User: The target is an ALF repeat-containing protein from Actinomycetes.

Target sequence: ILADPKSGKAVIREANRALDGTMDDQRAFLETGYRLAQAEDDRVAIARILADPKSGKAVIREANRALDGTMDDQRAFLETGYRLAQGEDDRVAAFRILADPNSSPALRAAASAALDGTLEELRYFIAVGQYQIH

Starting nanobody, numbered sequentially: QVQLQESGGGSVQAGGSLTLSCAASGYTLSTFIFGWFRQAPGKENEGVAAIELPGGTTTYADSVKGRFTISRDNAKDTVYLRMNSLKPEDTAIYYCASVDYSPNRETSKLYWGQGTQVTVSS

Folding the sequences together gives this model.
């Protein structure tokens, strides 16, 4: 758990407390404390996403739904749901570029290609590629 | 597989009105955006209007603002383009377009209709 680079502050804090404690303290951490600390860290991470001014409508919608849900819903959002929601926002943005009559033919072709692809290709187009096309 | 079929095109005098329809079917998941595009003879395909969900946010090309209205009937999976105050410059083949997602939303594909002709005479 401590060797996992994805461990948040609450998980690290509670793991260190358990390592400094008794065998009963260590067992309690492994049985329930890890999950509770992870849930605290997950809610903080989701709140940071909500506060990010670059977060679009679908990201905000799914982040709020996760906060209204269970610890498992919040974990699922951070593991997968955020990336998919960002993909939804990116696809709307790419389609708007395609539909904008001021977009150059090259930009429209790139937007079309981004819409015919993966989340990674789309993310690159929205974050980087569109600004490299005149 | 997504199928988009435009209808409602035809010939009209300048100043007249037409309403185009785009019947959509075959989505794997509900789409989040529809658009109308047009291609006049000898010109590039250009965007005309788009509508996104949720919320129904619309956008328009400057050349059609105030004259054209895009709308959607979610119950029928139909998107409309109401065109008022038509000008000869609006003469074009009109296409609708939309996006479908894979079931896991990791990929998508852009789909186009076959087009409907709009002719506006002086």

Advisor: All structures and outcomes here come from predictions, with no measured affinities behind them.

User: What does the nanobody edit Glu106Ala do?

Advisor: This CDR3 glutamate forms a salt bridge with target Arg83 and a backbone hydrogen bond with Leu119. With alanine, predicted binding is weaker than for the starting design, which remains the reference. No reliable pose emerges, but losing the charge pair is a plausible cause.

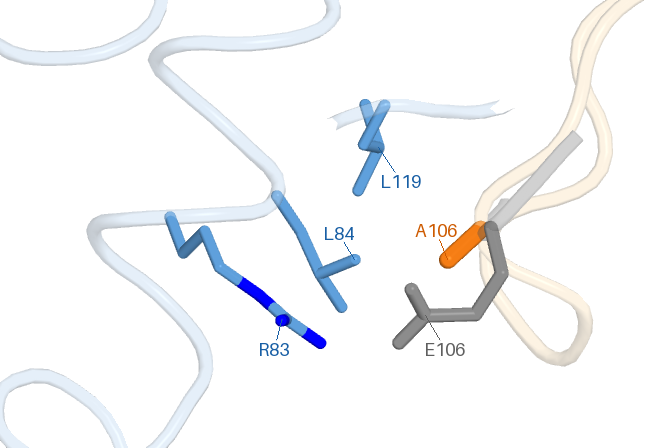
Glu106Ala near Arg83, Leu84 and Leu119, with the old side chain gray, the new one orange and target residues blue. Here and below, any dashes link polar atoms that lie close in one sampled model; the text follows the consensus of the predictions, so the two can differ.

User: And Phe34Trp/Tyr101Lys/Leu110Asn?

Advisor: Phe34 grazes target Phe95, Tyr101 rests on target Arg91, and Leu110 nestles against target Phe95, Leu98, Ser112 and Leu115. The predicted effect is negative, and the binding mode is uncertain. Polar asparagine may suit that greasy patch poorly, and lysine may repel Arg91, but the edits cannot be separated.

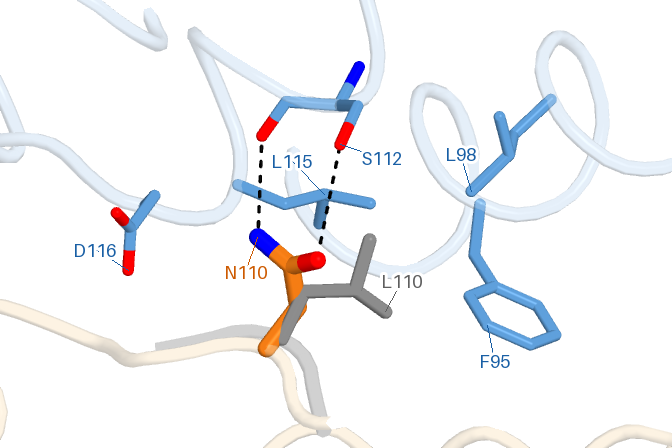
Leu110Asn with target Phe95, Leu98, Ser112, Leu115 and Asp116.

User: What about Gly35Ser/Thr107His?

Advisor: Gly35 lies just within reach of target Phe95, while Thr107 sits against target Thr118. The modelled interaction gets much weaker. Without a trustworthy pose, crowding by either larger residue is only a guess.

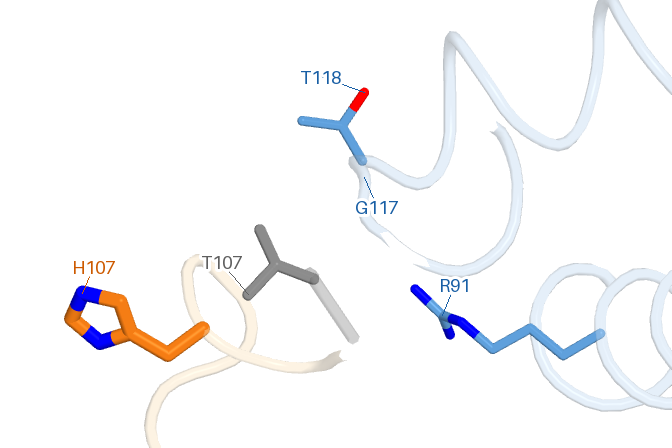
Thr107His overlaid on the reference pose, near target Arg91, Gly117 and Thr118.

User: Suppose the edit is Thr107Arg.

Advisor: It replaces the same threonine beside target Thr118. Predicted binding is stronger, and this becomes the reference. Arginine lies along the target loop at Gly117 and Thr118, hydrogen-bonds to the Asp116 backbone and pairs with Glu121. Its reach and multiple hydrogen-bond donors probably explain the gain, even though binder Glu106 loses its salt bridge.

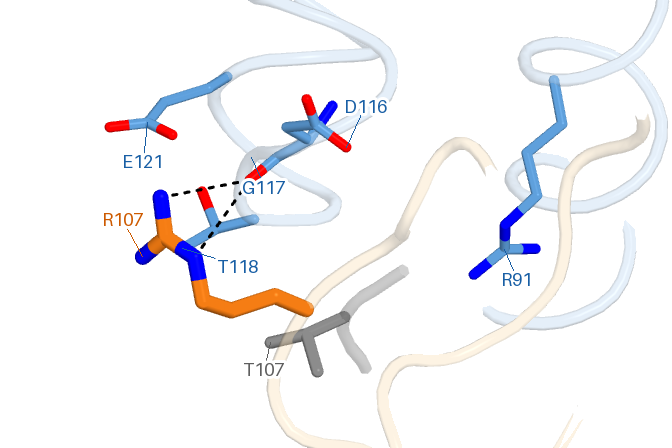
Thr107Arg with target Arg91, Asp116, Gly117, Thr118 and Glu121.

User: How does Ile33Leu/Ala97Trp fare?

Advisor: Both original residues press on target Phe95, and Ile33 also meets Val92. The predicted effect is strongly negative, leaving no dependable pose. Tryptophan may be too bulky for a space that alanine fills, though the reshaped side chain at 33 could also matter.

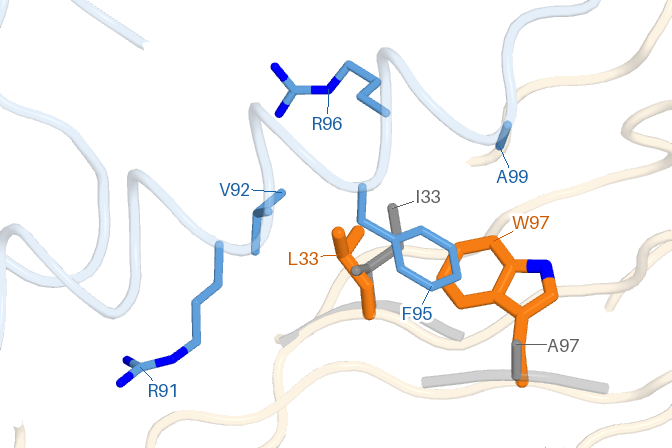
Ile33Leu/Ala97Trp overlaid on the reference pose, near target Arg91, Val92, Phe95, Arg96 and Ala99.

User: What happens with Gly35Asn/Leu110Gly?

Advisor: Gly35 skims target Phe95, and Leu110 covers the patch between target Phe95 and Leu115. Predicted binding is far weaker, and the nanobody cannot be placed with confidence. Glycine presumably leaves that patch uncovered, while asparagine may crowd position 35.

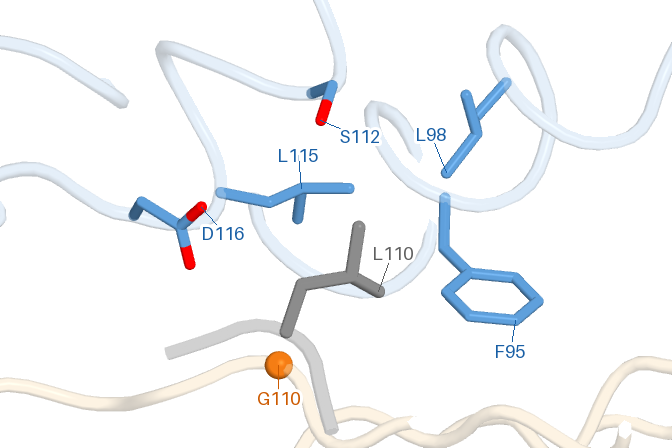
Leu110Gly overlaid on the reference pose, near target Phe95, Leu98, Ser112, Leu115 and Asp116.

User: And Arg107Tyr/Lys109Asn?

Advisor: Arg107 grips the target from Asp116 to Glu121, and Lys109 shares a backbone hydrogen bond with target Leu115. The modelled interaction gets weaker. Tyrosine still lies on Gly117 and Thr118 but lacks arginine's hydrogen bond and salt bridge, and Asn109 only brushes the target. Either loss could be responsible.

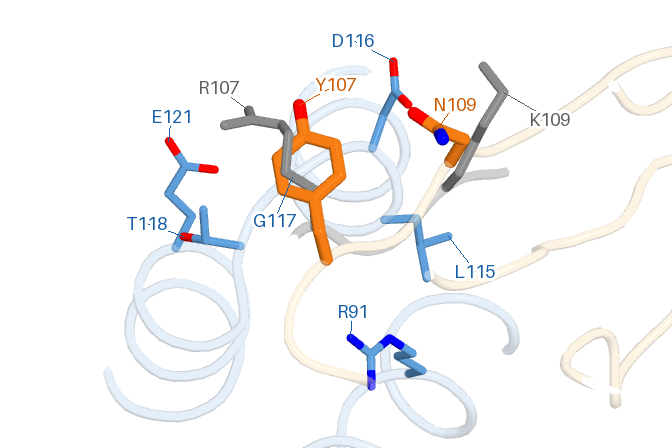
Arg107Tyr/Lys109Asn with target Arg91, Leu115, Asp116, Gly117, Thr118 and Glu121.

User: What does Arg107Lys do?

Advisor: The arginine contacts target Asp116, Gly117, Thr118 and Glu121. With lysine, predicted binding is much weaker. The pose moves, and of those contacts only Thr118 survives. Positive charge alone seems insufficient, so arginine's flat, branched guanidinium group probably matters.

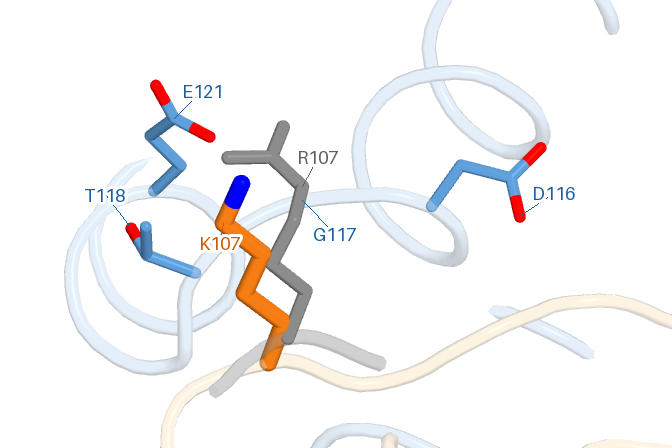
Arg107Lys with target Asp116, Gly117, Thr118 and Glu121.

User: How about Tyr101Glu?

Advisor: The tyrosine leans on target Arg91. Predicted binding is about the same, so the reference stays. Glutamate keeps that contact and adds a salt bridge to Arg91, while binder Leu29 and Thr31 lose their contacts. The gains may simply offset the losses and the cost of stripping water from a charge.

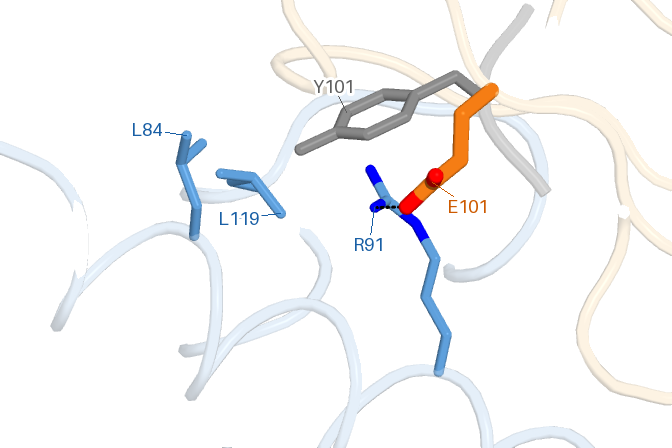
Tyr101Glu with target Leu84, Arg91 and Leu119.

User: What comes of Phe32Lys/Asp100Gly/Lys109Met?

Advisor: Phe32 and Asp100 only graze target Val92 and Arg91, respectively, and Lys109 bonds to target Leu115 through its backbone. The predicted effect is positive, and all three edits enter the reference. Lys32 rests on target Glu88, though close to the like-charged Arg61. Gly100 and Met109 keep the old contacts. Binder Arg105 regains target Leu84 and binder Glu106 regains Arg83, so CDR3 may sit better, but no single edit can be credited.

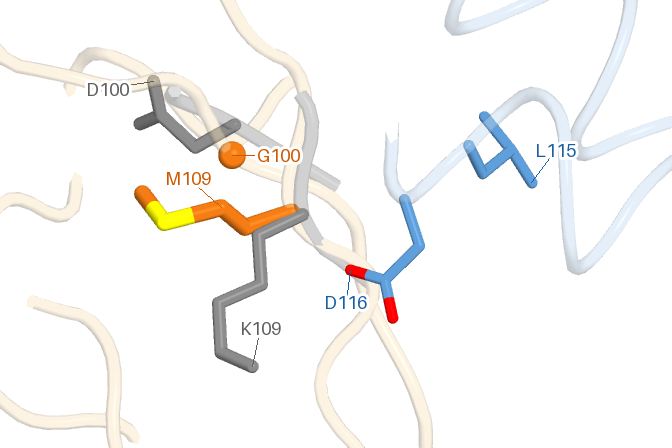
Lys109Met and Asp100Gly, with target Leu115 and Asp116.

User: And Gly100Asp/Asn104Val?

Advisor: Gly100 has only a glancing contact with target Arg91, as does Asn104 with target Leu84. The predicted effect is neutral, and neither edit is kept. Asp100 still grazes Arg91, and Val104 finds no lasting partner. Both positions look peripheral, and new packing by binder Tyr101 may offset contacts lost at 105 and 106.

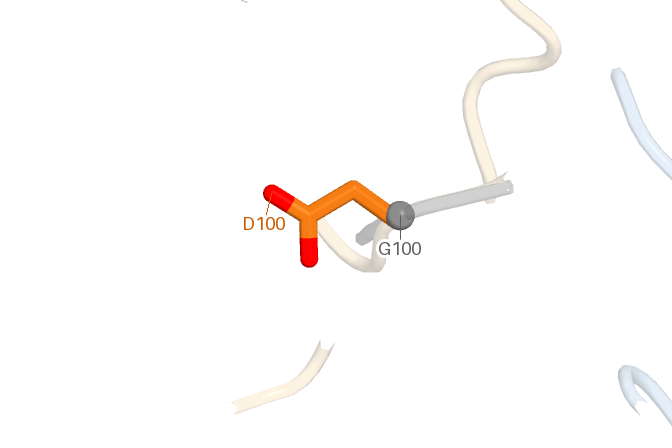
Gly100Asp, with no target residue near enough to be drawn.

User: What about Arg105Lys/Met109Lys?

Advisor: Arg105 lies against target Leu84, and Met109 makes the backbone bond to target Leu115. The modelled interaction gets weaker. Lys105 merely brushes Arg83, Leu84 and Leu119, while Lys109 keeps the bond. Looser packing at 105 could contribute, but so could losing methionine.

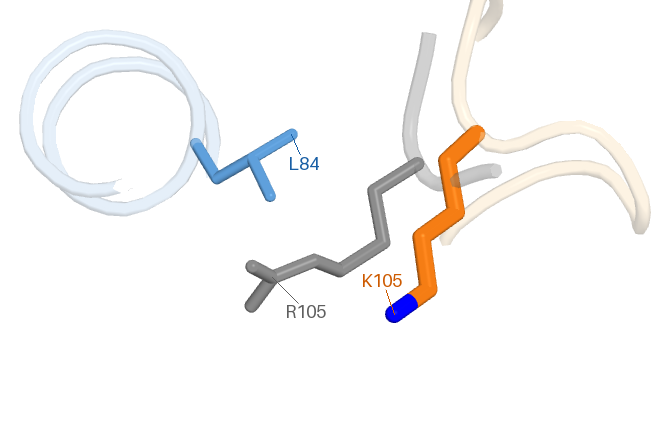
Arg105Lys beside target Leu84.

User: How does Lys32Leu/Tyr101Phe/Met109Lys turn out?

Advisor: These positions meet target Glu88, Arg91 and Leu115, respectively. Predicted binding is weaker. Leu32 leaves Glu88 and binder Ile33 loses target Val92, although Phe101 packs against Glu88 and Arg91 and Lys109 adds a salt bridge to Asp116. A looser CDR1 may outweigh those gains, though the cause is not isolated.

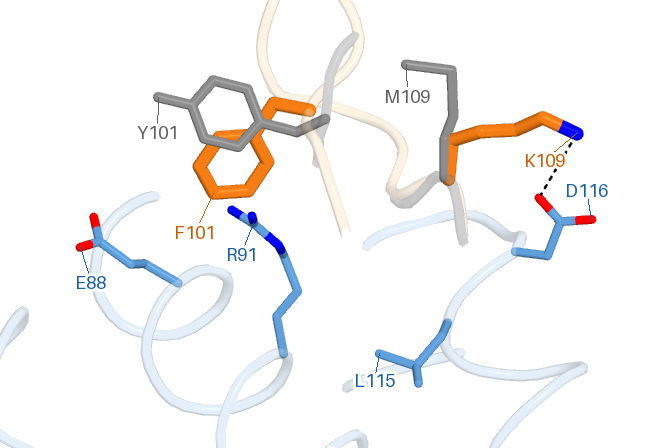
Tyr101Phe and Met109Lys with target Glu88, Arg91, Leu115 and Asp116.

User: And Phe34Tyr/Pro54Ser?

Advisor: Phe34 skims target Phe95, and Pro54, in CDR2, has no consistent target contact. The modelled interaction gets stronger, and both edits join the reference. Tyr34 remains marginal, but the Ser54 backbone hydrogen-bonds to target Lys57, and binder Glu52 gains a salt bridge to that same lysine. Removing proline's rigid ring may let CDR2 settle closer, though tyrosine could help indirectly.

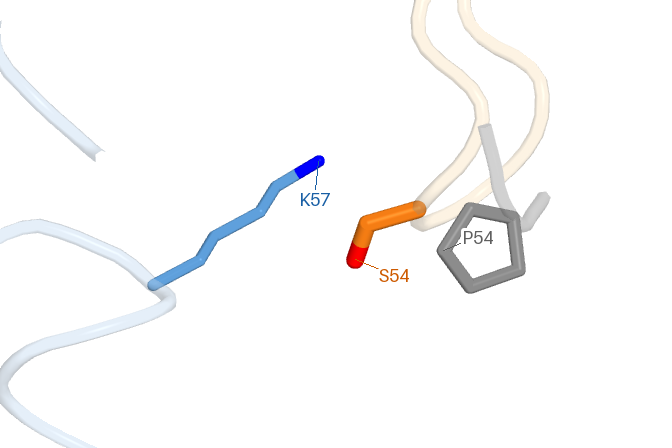
Pro54Ser beside target Lys57.

User: What does Lys32Thr/Glu52Arg do?

Advisor: Lys32 rests on target Glu88, while Glu52 bridges target Lys57 and Arg96 and touches Val92. The predicted effect is negative. Thr32 only grazes Arg91, Arg52 keeps just the Val92 contact, and binder Ser54 loses its hydrogen bond. Placing a positive charge between two others is the likely problem, though the threonine may share the blame.

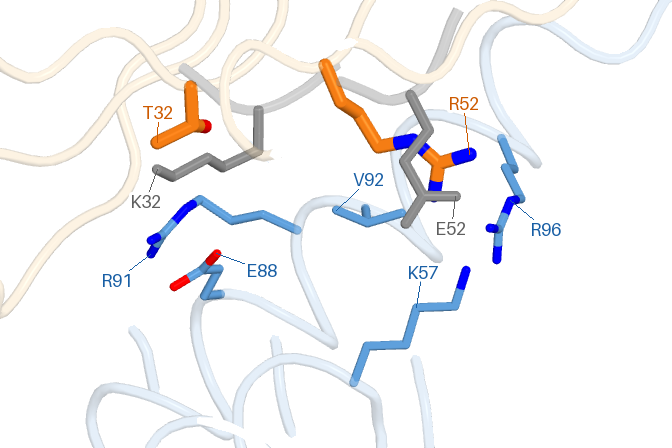
Glu52Arg and Lys32Thr with target Lys57, Glu88, Arg91, Val92 and Arg96.

User: What about Gly100Trp/Tyr101Phe/Arg105Lys?

Advisor: Gly100 is at the fringe of target Arg91, Tyr101 packs against it, and Arg105 lies on target Leu84. Predicted binding is far weaker. Trp100 finds no stable contact, Phe101 stays on Arg91, and Lys105 only skims Leu84 and Leu119. Binder Arg107 also loses its bond to target Asp116. Tryptophan may distort CDR3, but the contacts alone do not explain so large a drop.

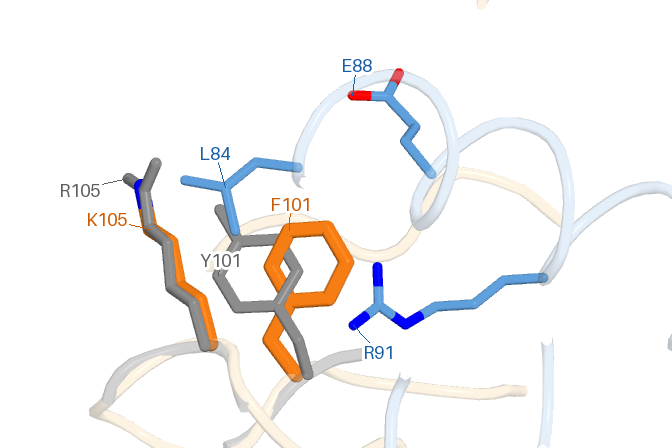
Tyr101Phe and Arg105Lys with target Leu84, Glu88 and Arg91.

User: And Glu52Arg alone?

Advisor: Glu52 holds the salt bridges to target Lys57 and Arg96. The modelled interaction gets much weaker, and no convincing pose remains. Charge reversal is therefore enough to do harm in the predictions, probably by turning attraction into repulsion. Why it does less damage alongside Lys32Thr is unclear.

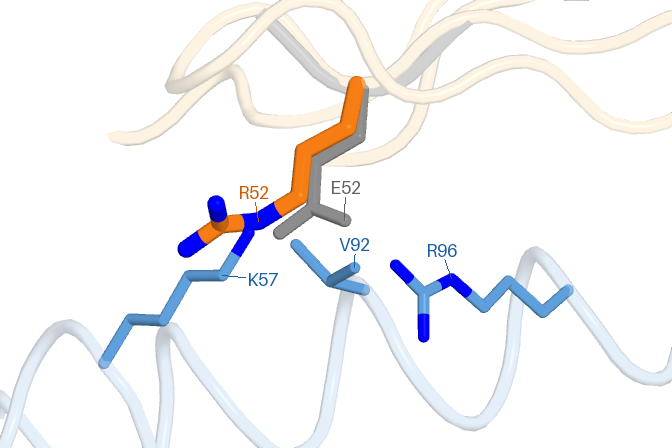
Glu52Arg overlaid on the reference pose, near target Lys57, Val92 and Arg96.

User: What does Met109Lys do alone?

Advisor: Met109 is hydrogen-bonded to target Leu115, backbone to backbone. With lysine the predicted effect is negative, so methionine stays. The bond survives, and the contacts do not explain the difference. Still, this edit may account for part of the losses in the two earlier rounds that include it.

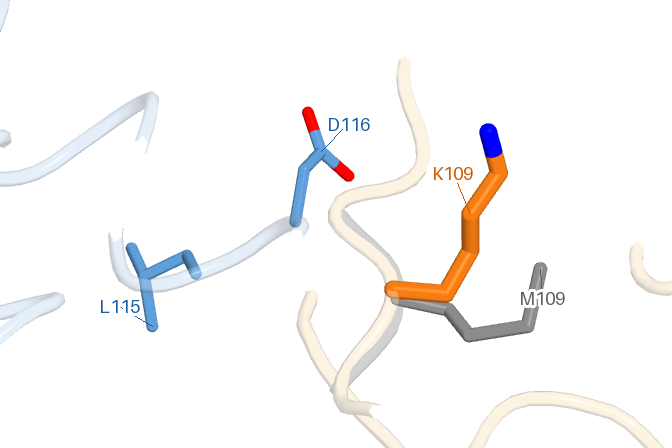
Met109Lys with target Leu115 and Asp116.

User: Which design is best overall?

Advisor: It is the reference carrying Phe32Lys/Phe34Tyr/Pro54Ser/Asp100Gly/Thr107Arg/Lys109Met. Its predicted binding is far stronger than that of the starting nanobody, and its interface is modelled with confidence.

Final sequence: QVQLQESGGGSVQAGGSLTLSCAASGYTLSTKIYGWFRQAPGKENEGVAAIELSGGTTTYADSVKGRFTISRDNAKDTVYLRMNSLKPEDTAIYYCASVGYSPNRERSMLYWGQGTQVTVSS

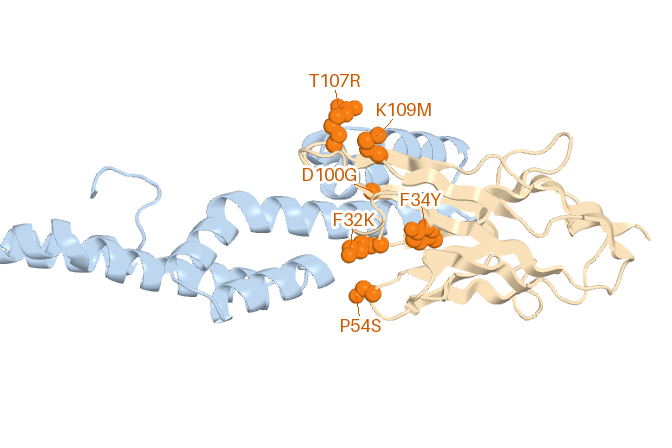
The final complex, with the target pale blue, the binder pale orange and side chains that differ from the start as orange spheres.

User: What does this target want from a binder?

Advisor: The predictions favor a close hydrophobic fit around target Phe95, supplied by binder Ile33, Phe37, Ala97, Val99 and Leu110, with the leucine also covering target Leu98 and Leu115. Variants that enlarge Gly35 or Ala97, or make position 110 polar or tiny, all lose predicted binding, though always in combination with other edits.

Around that core, the predictions favor acidic residues facing the target's positive charges: binder Glu52 for Lys57 and Arg96, and binder Glu106 for Arg83. Serine at 54, introduced together with Tyr34, adds a backbone bond to target Lys57.

Along the target stretch from Leu115 to Leu119, CDR3 forms a series of backbone hydrogen bonds. Arginine is favored at 107, even though its salt bridge to target Glu121 is absent from the final model, and methionine is preferred to lysine at 109. Binder position 101 accepts tyrosine or glutamate against target Arg91, while the support for binder Lys32 and Arg105 comes only from combined edits. The clearest things to avoid, by these predictions, are arginine at 52, alanine at 106, and lysine at 107 or 109.